Edits to a nanobody against YmcA from Alicyclobacillus

The target is the cell fate regulator YmcA from Alicyclobacillus.

Target sequence: MDRNELWAEAEELADLLLKCPEIEAYLEAEASLREDAAAQAKMARLRELQEEIGTFQARQVPEAYYAHLIQEAESLLDELEKIPIVQAFLEAQQAVNDLLQEVTDRLAAAVRQRMHPHPPVQGTHTDHPPPSI

Starting nanobody, numbered sequentially along the chain: QVQLQESGGGSVQPGGSLTLSCAASGYTFSKYGFGWFRQAPGKENEGVAAINSHNGYTTYADSVKGRFTISRDNAKDTVYLRMNSLKPEDTAIYYCASFLGLNPDDEPPLYWGQGTQVTVSS

Predicted complex (target, then binder):
């Protein structure tokens, strides 16, 4: 079989997936989050903390020196998790990932099922027709 | 302090399955995200799967989507990687790592385990 036919079918499946409510909800939530200045400011601060912590770790600085940065990052995550548009975005992300994982799992299972021999129908194959005997 | 210990590695035939475990100790497990990374001989470390602390949001490398599943059990302070349909190219040392952030793809790991070997031989 030409692999181009296989890829074309995969692209058709992707087009169907883009029509799913999960994808629409994700795109709406992503746009709303991008426009929320307060959430974006908190996310930007969190990223700064993550980078600074990473620098200390790469330089093998004792953790006690930057533990307060870790505590600030933990507090900021708690704050972000309570913002409704952040909650909606994370839930929408998970819904999309769950949909794609389910599709992948179903494809894998269908292929494996077709690769197995037919279930034994009977044990009668040991009673071959008596060709010469 | 904080420790991560992987287990469950081993050798398996192509098409086989393994489940890796990562036991965490020394901190508040539920506040951290976790991920699995792997390093094949002569290659750079690559992210395989991650799960956040907030709502269990998961991400996967394209090469493992549909085959691997990350999960966490906050009551046992343990993270799992269920690996199905294993291929020779999945052969690597697998590391558990912890994160503090919302998006595992953008977060540098804070803590690393010692690694567990997975070998898929044809």
């Amino acid at each position: 079989m030409d692999r181009n036919e296989l890829w074309a079918e995969a692209e058709e499946l992707a087009d169907l997936l883009l029509k799913c409510p999960e994808i629409e909800a994700y795109l709406e939530a992503e746009a709303s989050l991008r426009e929320d200045a307060a959430a974006q400011a908190k996310m930007a601060r969190l990223r700064e903390l993550q980078e600074e912590i990473g620098t200390f770790q790469a330089r093998q600085v004792p953790e006690a020196y930057y533990a307060h940065l870790i505590q600030e990052a933990e507090s900021l995550l708690d704050e972000l998790e309570k913002i409704p548009i952040v909650q909606a975005f994370l839930e929408a992300q998970q819904a999309v990932n769950d949909l794609l994982q389910e599709v992948t799992d179903r494809l894998a299972a269908a292929v494996r099922q077709r690769m197995h021999p037919h279930p034994p129908v009977q044990g009668t194959h040991t009673d071959h027709p008596p060709p010469s005997i | 302090q904080v420790q991560l210990q992987e287990s469950g590695g081993g050798s398996v035939q192509p098409g086989g399955s393994l489940t890796l475990s990562c036991a965490a100790s020394g901190y508040t497990f539920s506040k951290y995200g976790f991920g699995w990374f792997r390093q094949a001989p002569g290659k750079e470390n690559e992210g395989v799967a991650a799960i956040n602390s907030h709502n269990g949001y998961t991400t996967y490398a394209d090469s493992v989507k549909g085959r691997f599943t990350i999960s966490r059990d906050n009551a046992k302070d343990t993270v799992y990687l269920r690996m199905n349909s294993l291929k020779p190219e999945d052969t690597a040392i697998y590391y558990c790592a912890s994160f503090l952030g919302l998006n595992p793809d953008d977060e540098p790991p804070l803590y690393w385990g010692q690694g567990t070997q997975v070998t898929v031989s044809s």

All structures and effects on binding reported here come from computation, not from experiment.

Design 1 makes the CDR3 edit D105R, and predicted binding is essentially unchanged. The starting nanobody has no reliable placement on the target, and the new arginine finds no lasting partner there. The start remains the running best.

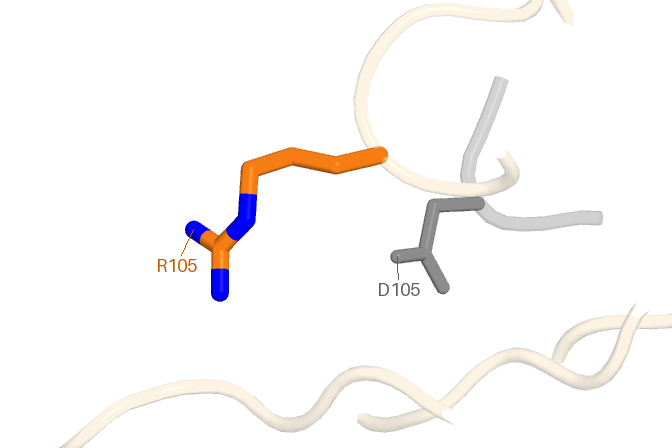
D105R, with the old side chain gray and the new one orange; target residues are blue in these close-ups, but none is near enough to appear here. Throughout, dashed lines are the polar contacts of just the one model drawn; the text follows the consensus of the predictions, so the two can differ.

Design 2 carries N52I in CDR2, with no appreciable predicted effect. The binding mode is uncertain with either the polar amide or the hydrophobic branch, and the edit is not kept.

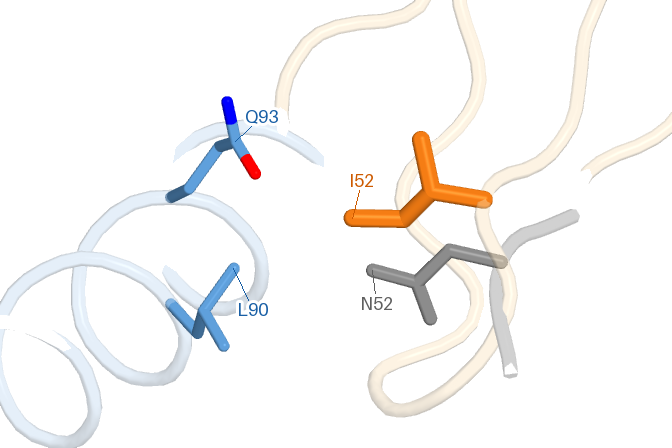
N52I with target Leu90 and Gln93.

Design 3, with L100I in CDR3, comes out about level in the prediction. Exchanging leucine for its isomer leaves the nanobody's placement unresolved, so the start is retained.

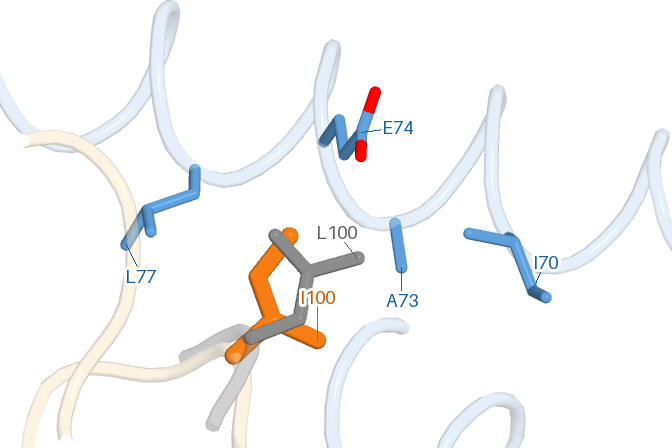
L100I with target Ile70, Ala73, Glu74 and Leu77.

Design 4 combines Y32R/Y57R, and predicted binding is weaker. Aromatic rings in CDR1 and CDR2 give way to flexible, positively charged side chains. With no dependable structure before or after, the loss cannot be traced to a contact or to either edit.

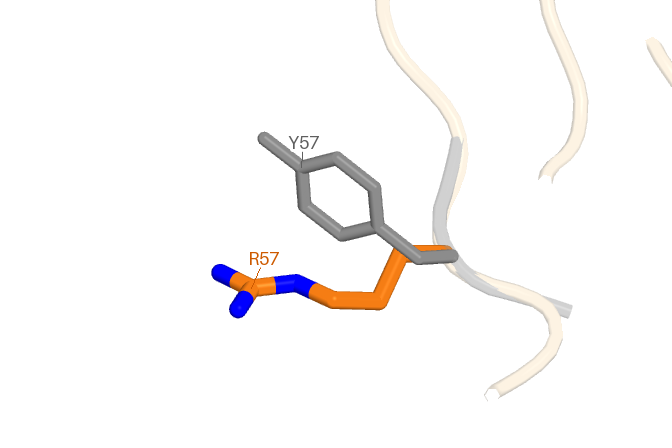
Y57R, with the old binder overlaid on the new pose and no target residue near enough to draw.

Design 5 introduces L102I in CDR3, and predicted affinity increases. A defined binding mode now emerges, in which binder Ile102 rests against target Met43, Val86, Phe89 and Leu90 while its backbone hydrogen-bonds to target Gln93. Leucine is similarly hydrophobic, so the gain probably reflects shape: isoleucine branches closer to the backbone and may fit this nonpolar patch better. This design becomes the running best.

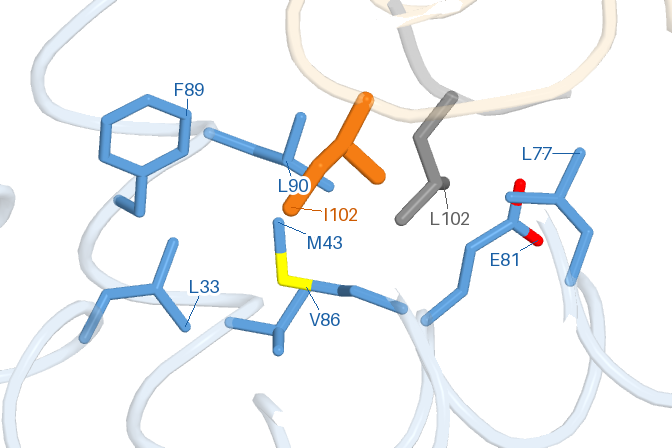
L102I among target residues including Met43, Val86, Phe89 and Leu90.

Design 6 applies D105R on this background, and the predicted effect is positive. Neither aspartate nor arginine keeps a consistent contact with the target, so the contacts do not explain the gain. The running best now carries L102I/D105R.

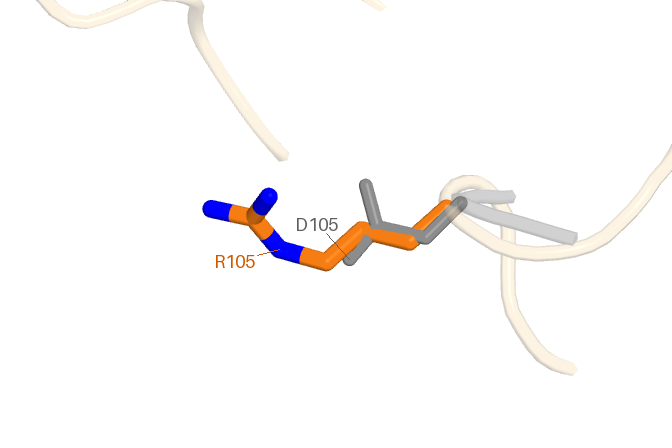
D105R, with no target residue within drawing range.

Design 7 adds P108R in CDR3 and comes out far behind in the prediction. Binder Pro108 lies against target Arg47 and Glu51, whereas arginine only grazes target Gln50 and Glu51. The backbone hydrogen bond from binder Asp106 to target Arg47 also disappears. In this background, the rigid proline may help hold the loop against the target. The edit is dropped.

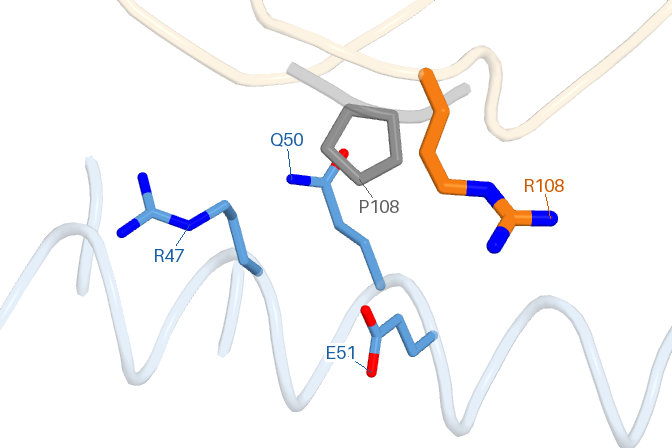
P108R with target Arg47, Gln50 and Glu51.

Design 8 pairs the CDR3 edits I102N/Y111R, which are predicted to weaken binding greatly. In the running best, binder Ile102 covers target Val86, Phe89 and Leu90, and binder Tyr111 leans on target Ile53 and Gln57. The variant has no trustworthy placement. A polar asparagine is a plausible mismatch for the hydrophobic patch, but its effect cannot be separated from that of Y111R. Neither is kept.

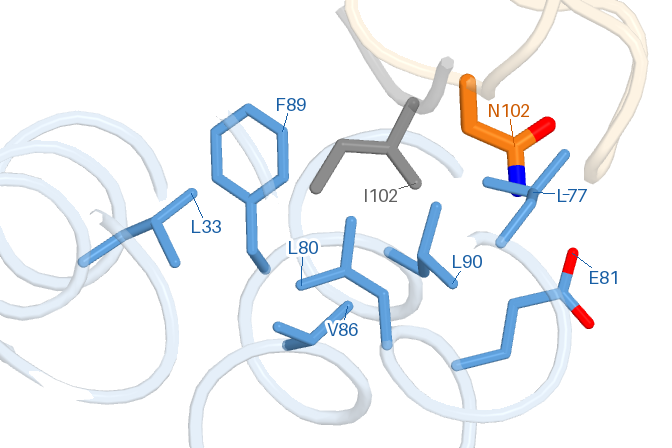
I102N, overlaid on the earlier design's pose, with target residues including Val86, Phe89 and Leu90.

Design 9 makes the CDR3 edit G101A, and predicted affinity decreases. Glycine and alanine both make only marginal contact with target Leu46 and Leu77, and the changes occur elsewhere. Binder Ile102 gains contact with target Leu77 and Leu80 but loses its backbone hydrogen bond to Gln93. Binder His54 parts from target Leu77, and binder Tyr57 from target Val96. The added methyl group seems to reposition the loop at a net cost, and glycine stays.

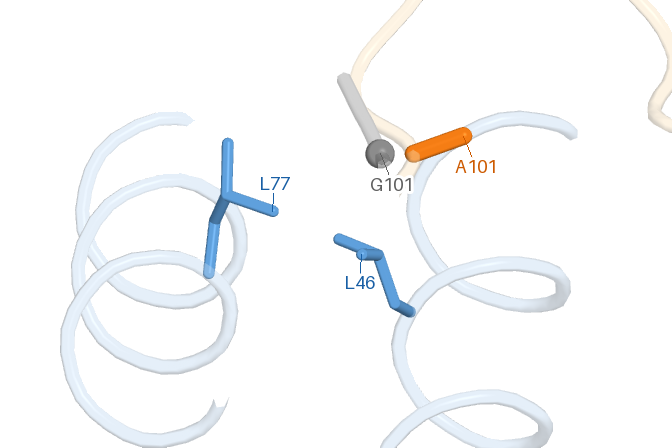
G101A with target Leu46 and Leu77.

Design 10 carries H54G/G101A, and predicted binding is much weaker. Binder His54, in CDR2, sits against target Leu77, Glu81 and Leu90 and hydrogen-bonds to Glu81, while glycine holds no stable contact. Binder Ile102 shifts as in design 9, and the links from binder Tyr57 to target Val96 and from binder Asp106 to target Arg47 are lost. The drop exceeds that for G101A alone, which implicates the missing histidine as well. The pair is discarded.

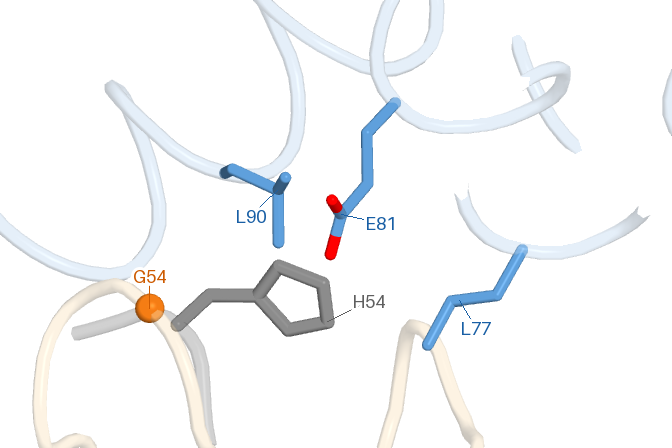
H54G with target Leu77, Glu81 and Leu90.

Design 11 has H54G alone, and the predicted effect is strongly negative. The nanobody no longer settles into a reliable binding mode, so this edit is damaging by itself. Histidine likely suits the site because its ring offers both a flat surface for the target's leucines and a hydrogen-bonding nitrogen for Glu81. His54 is retained.

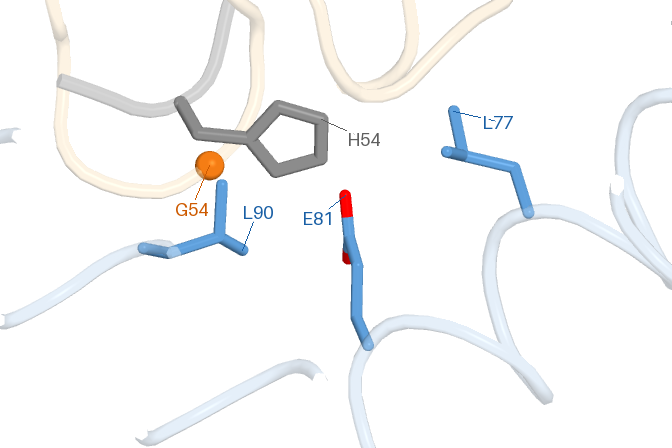
H54G on its own, with target Leu77, Glu81 and Leu90.

Design 12 places N55A in CDR2, and predicted affinity decreases sharply. Binder Asn55 hydrogen-bonds to target Gln93 and to the backbone of target Leu90, and its own backbone bonds to target Asn97. With alanine the placement becomes uncertain, probably because a methyl group cannot replace the amide in this polar network. The running best is unchanged.

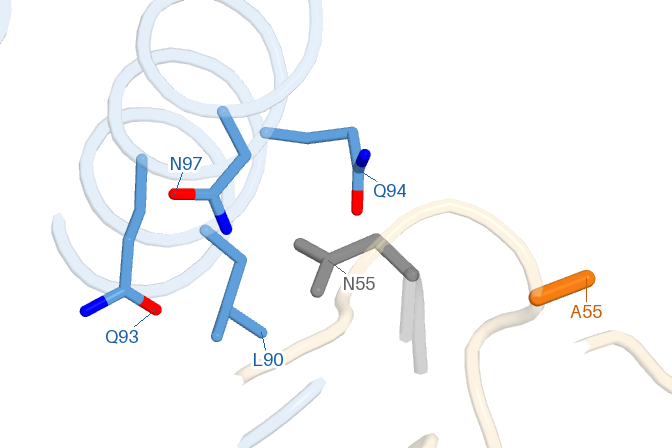
N55A with target Leu90, Gln93, Gln94 and Asn97.

Design 13 combines L110M/Y111N in CDR3 and comes out ahead in the prediction. Binder Met110 preserves the leucine's contacts with target Gln50 and Ile53 and also reaches Ile70. Binder Asn111 gives up the tyrosine's contact with target Ile53 but stays against Gln57 and now hydrogen-bonds to it. Either the longer hydrophobic reach or the amide pairing could account for the gain, as neither edit is tested alone. Both join the running best.

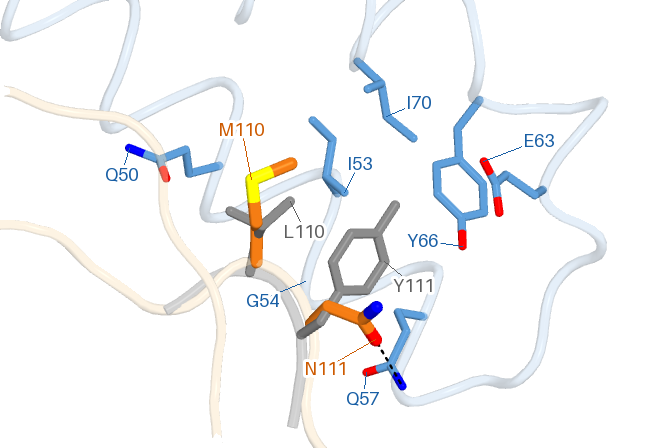
L110M/Y111N with target residues including Gln50, Ile53, Gln57 and Ile70.

Design 14 returns to P108R, and predicted binding is about the same as for the running best. Where proline touches target Arg47 and Glu51, arginine now lies against Arg47, bringing like charges together, and binder Glu107 loses its hydrogen bond to target Gln50. The contacts do not explain why an edit so costly in design 7 is tolerated here, though its effect evidently depends on the background. Pro108 stays.

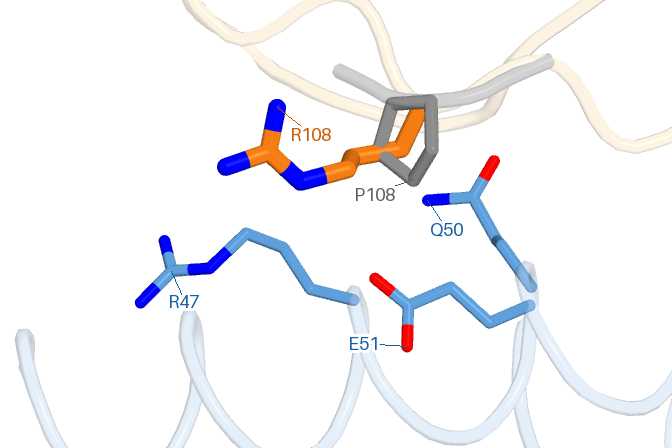
P108R beside target Arg47, Gln50 and Glu51.

Design 15 makes the edit N55R, which is predicted to weaken binding markedly. Arginine trades the asparagine's hydrogen bonds to target Leu90, Gln93 and Asn97 for a salt bridge with target Glu81, and the nanobody shifts. Binder Lys31 gains a salt bridge with target Glu74, while binder Val2 and Tyr57 meet target Gln57 and Leu90, respectively. However, binder Val2, Tyr32 and Asn52 lose their respective hydrogen bonds to target Glu63, Glu74 and Gln93. Taken with N55A, this suggests that the site needs a compact amide, and that new charge pairs do not make up for it. The edit is rejected.

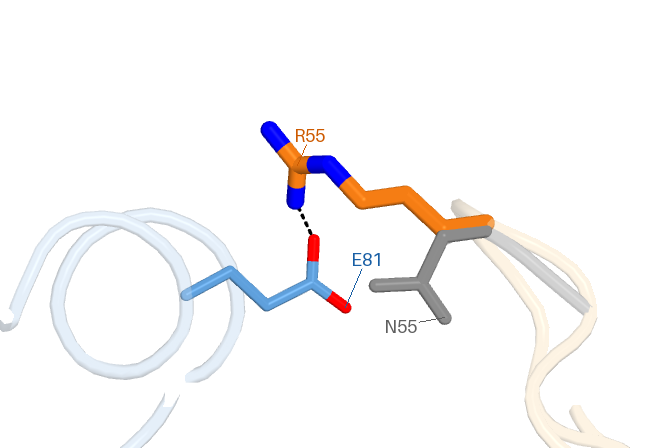
N55R with target Glu81, the old binder overlaid on the new pose.

Design 16 introduces Y57S in CDR2, and predicted binding is far weaker. Binder Tyr57 spans target Tyr26, Gln93 and Val96, whereas serine offers only a hydrogen bond to Gln93. The nanobody moves, costing binder Ile102 its backbone bond to target Gln93 and binder Asn103 its contact with target Phe89. The broad ring appears to brace both CDR2 and CDR3 in place, and it is retained.

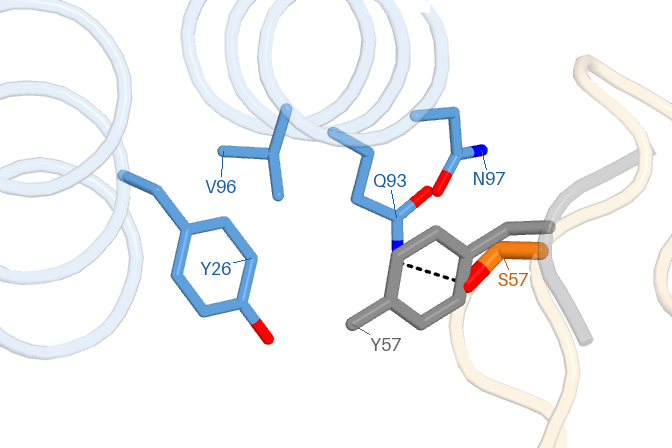
Y57S with target Tyr26, Gln93, Val96 and Asn97.

Design 17 repeats G101A on the current running best, and the predicted effect is negative. Alanine, like glycine, only brushes target Leu46 and Leu77. Binder Ile102 again picks up target Leu77 and Leu80 while losing its bond to Gln93, and binder Tyr57 separates from target Tyr26 and Val96. The similar result on both backgrounds suggests that the loop relies on glycine's small size or backbone freedom.

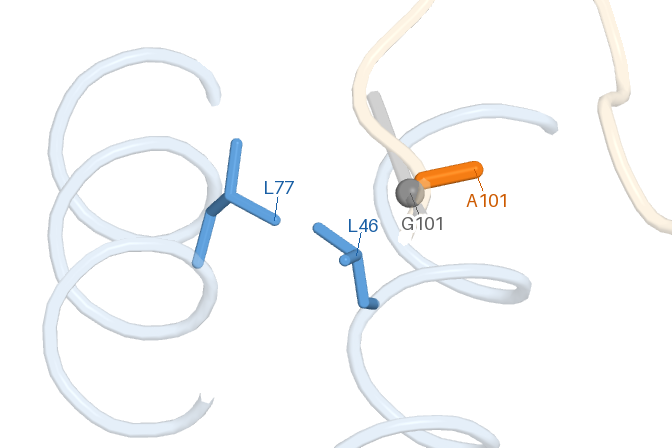
G101A beside target Leu46 and Leu77.

The best overall is design 13, which carries L102I/D105R/L110M/Y111N. Its predicted binding is much stronger than that of the start, and its interface is modelled with confidence.

Final sequence: QVQLQESGGGSVQPGGSLTLSCAASGYTFSKYGFGWFRQAPGKENEGVAAINSHNGYTTYADSVKGRFTISRDNAKDTVYLRMNSLKPEDTAIYYCASFLGINPRDEPPMNWGQGTQVTVSS

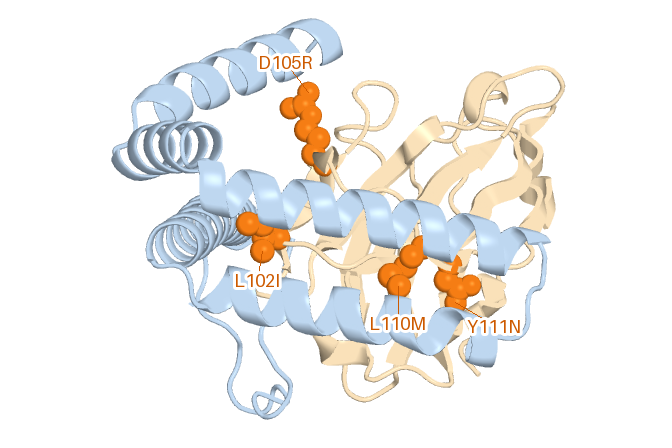
The final complex, with the target pale blue, the binder pale orange and side chains that differ from the start shown as orange spheres.

On this helical target, the predictions favor well-fitted hydrophobic side chains alongside specific hydrogen bonds. In CDR3, they favor isoleucine at binder position 102 for target Val86, Phe89 and Leu90, with glycine before it. In CDR2, they favor His54 for target Leu77, Glu81 and Leu90, the amide of Asn55 for target Gln93 and the Leu90 backbone, and an aromatic ring at 57 for target Tyr26 and Val96. Binder Met110 and Asn111 are favored as a pair against target Gln50, Ile53, Gln57 and Ile70. Proline is the safer choice at binder position 108, and Arg105 helps in the Ile102 background for no visible reason. Binder Tyr32, Asn52 and Leu100 also engage the target, but are edited only before a binding mode is defined, so their requirements remain open. The predictions disfavor stripping side chains from the CDR2 contacts, enlarging Gly101 even to alanine, and trading the hydrogen bonds of Asn55 for a salt bridge.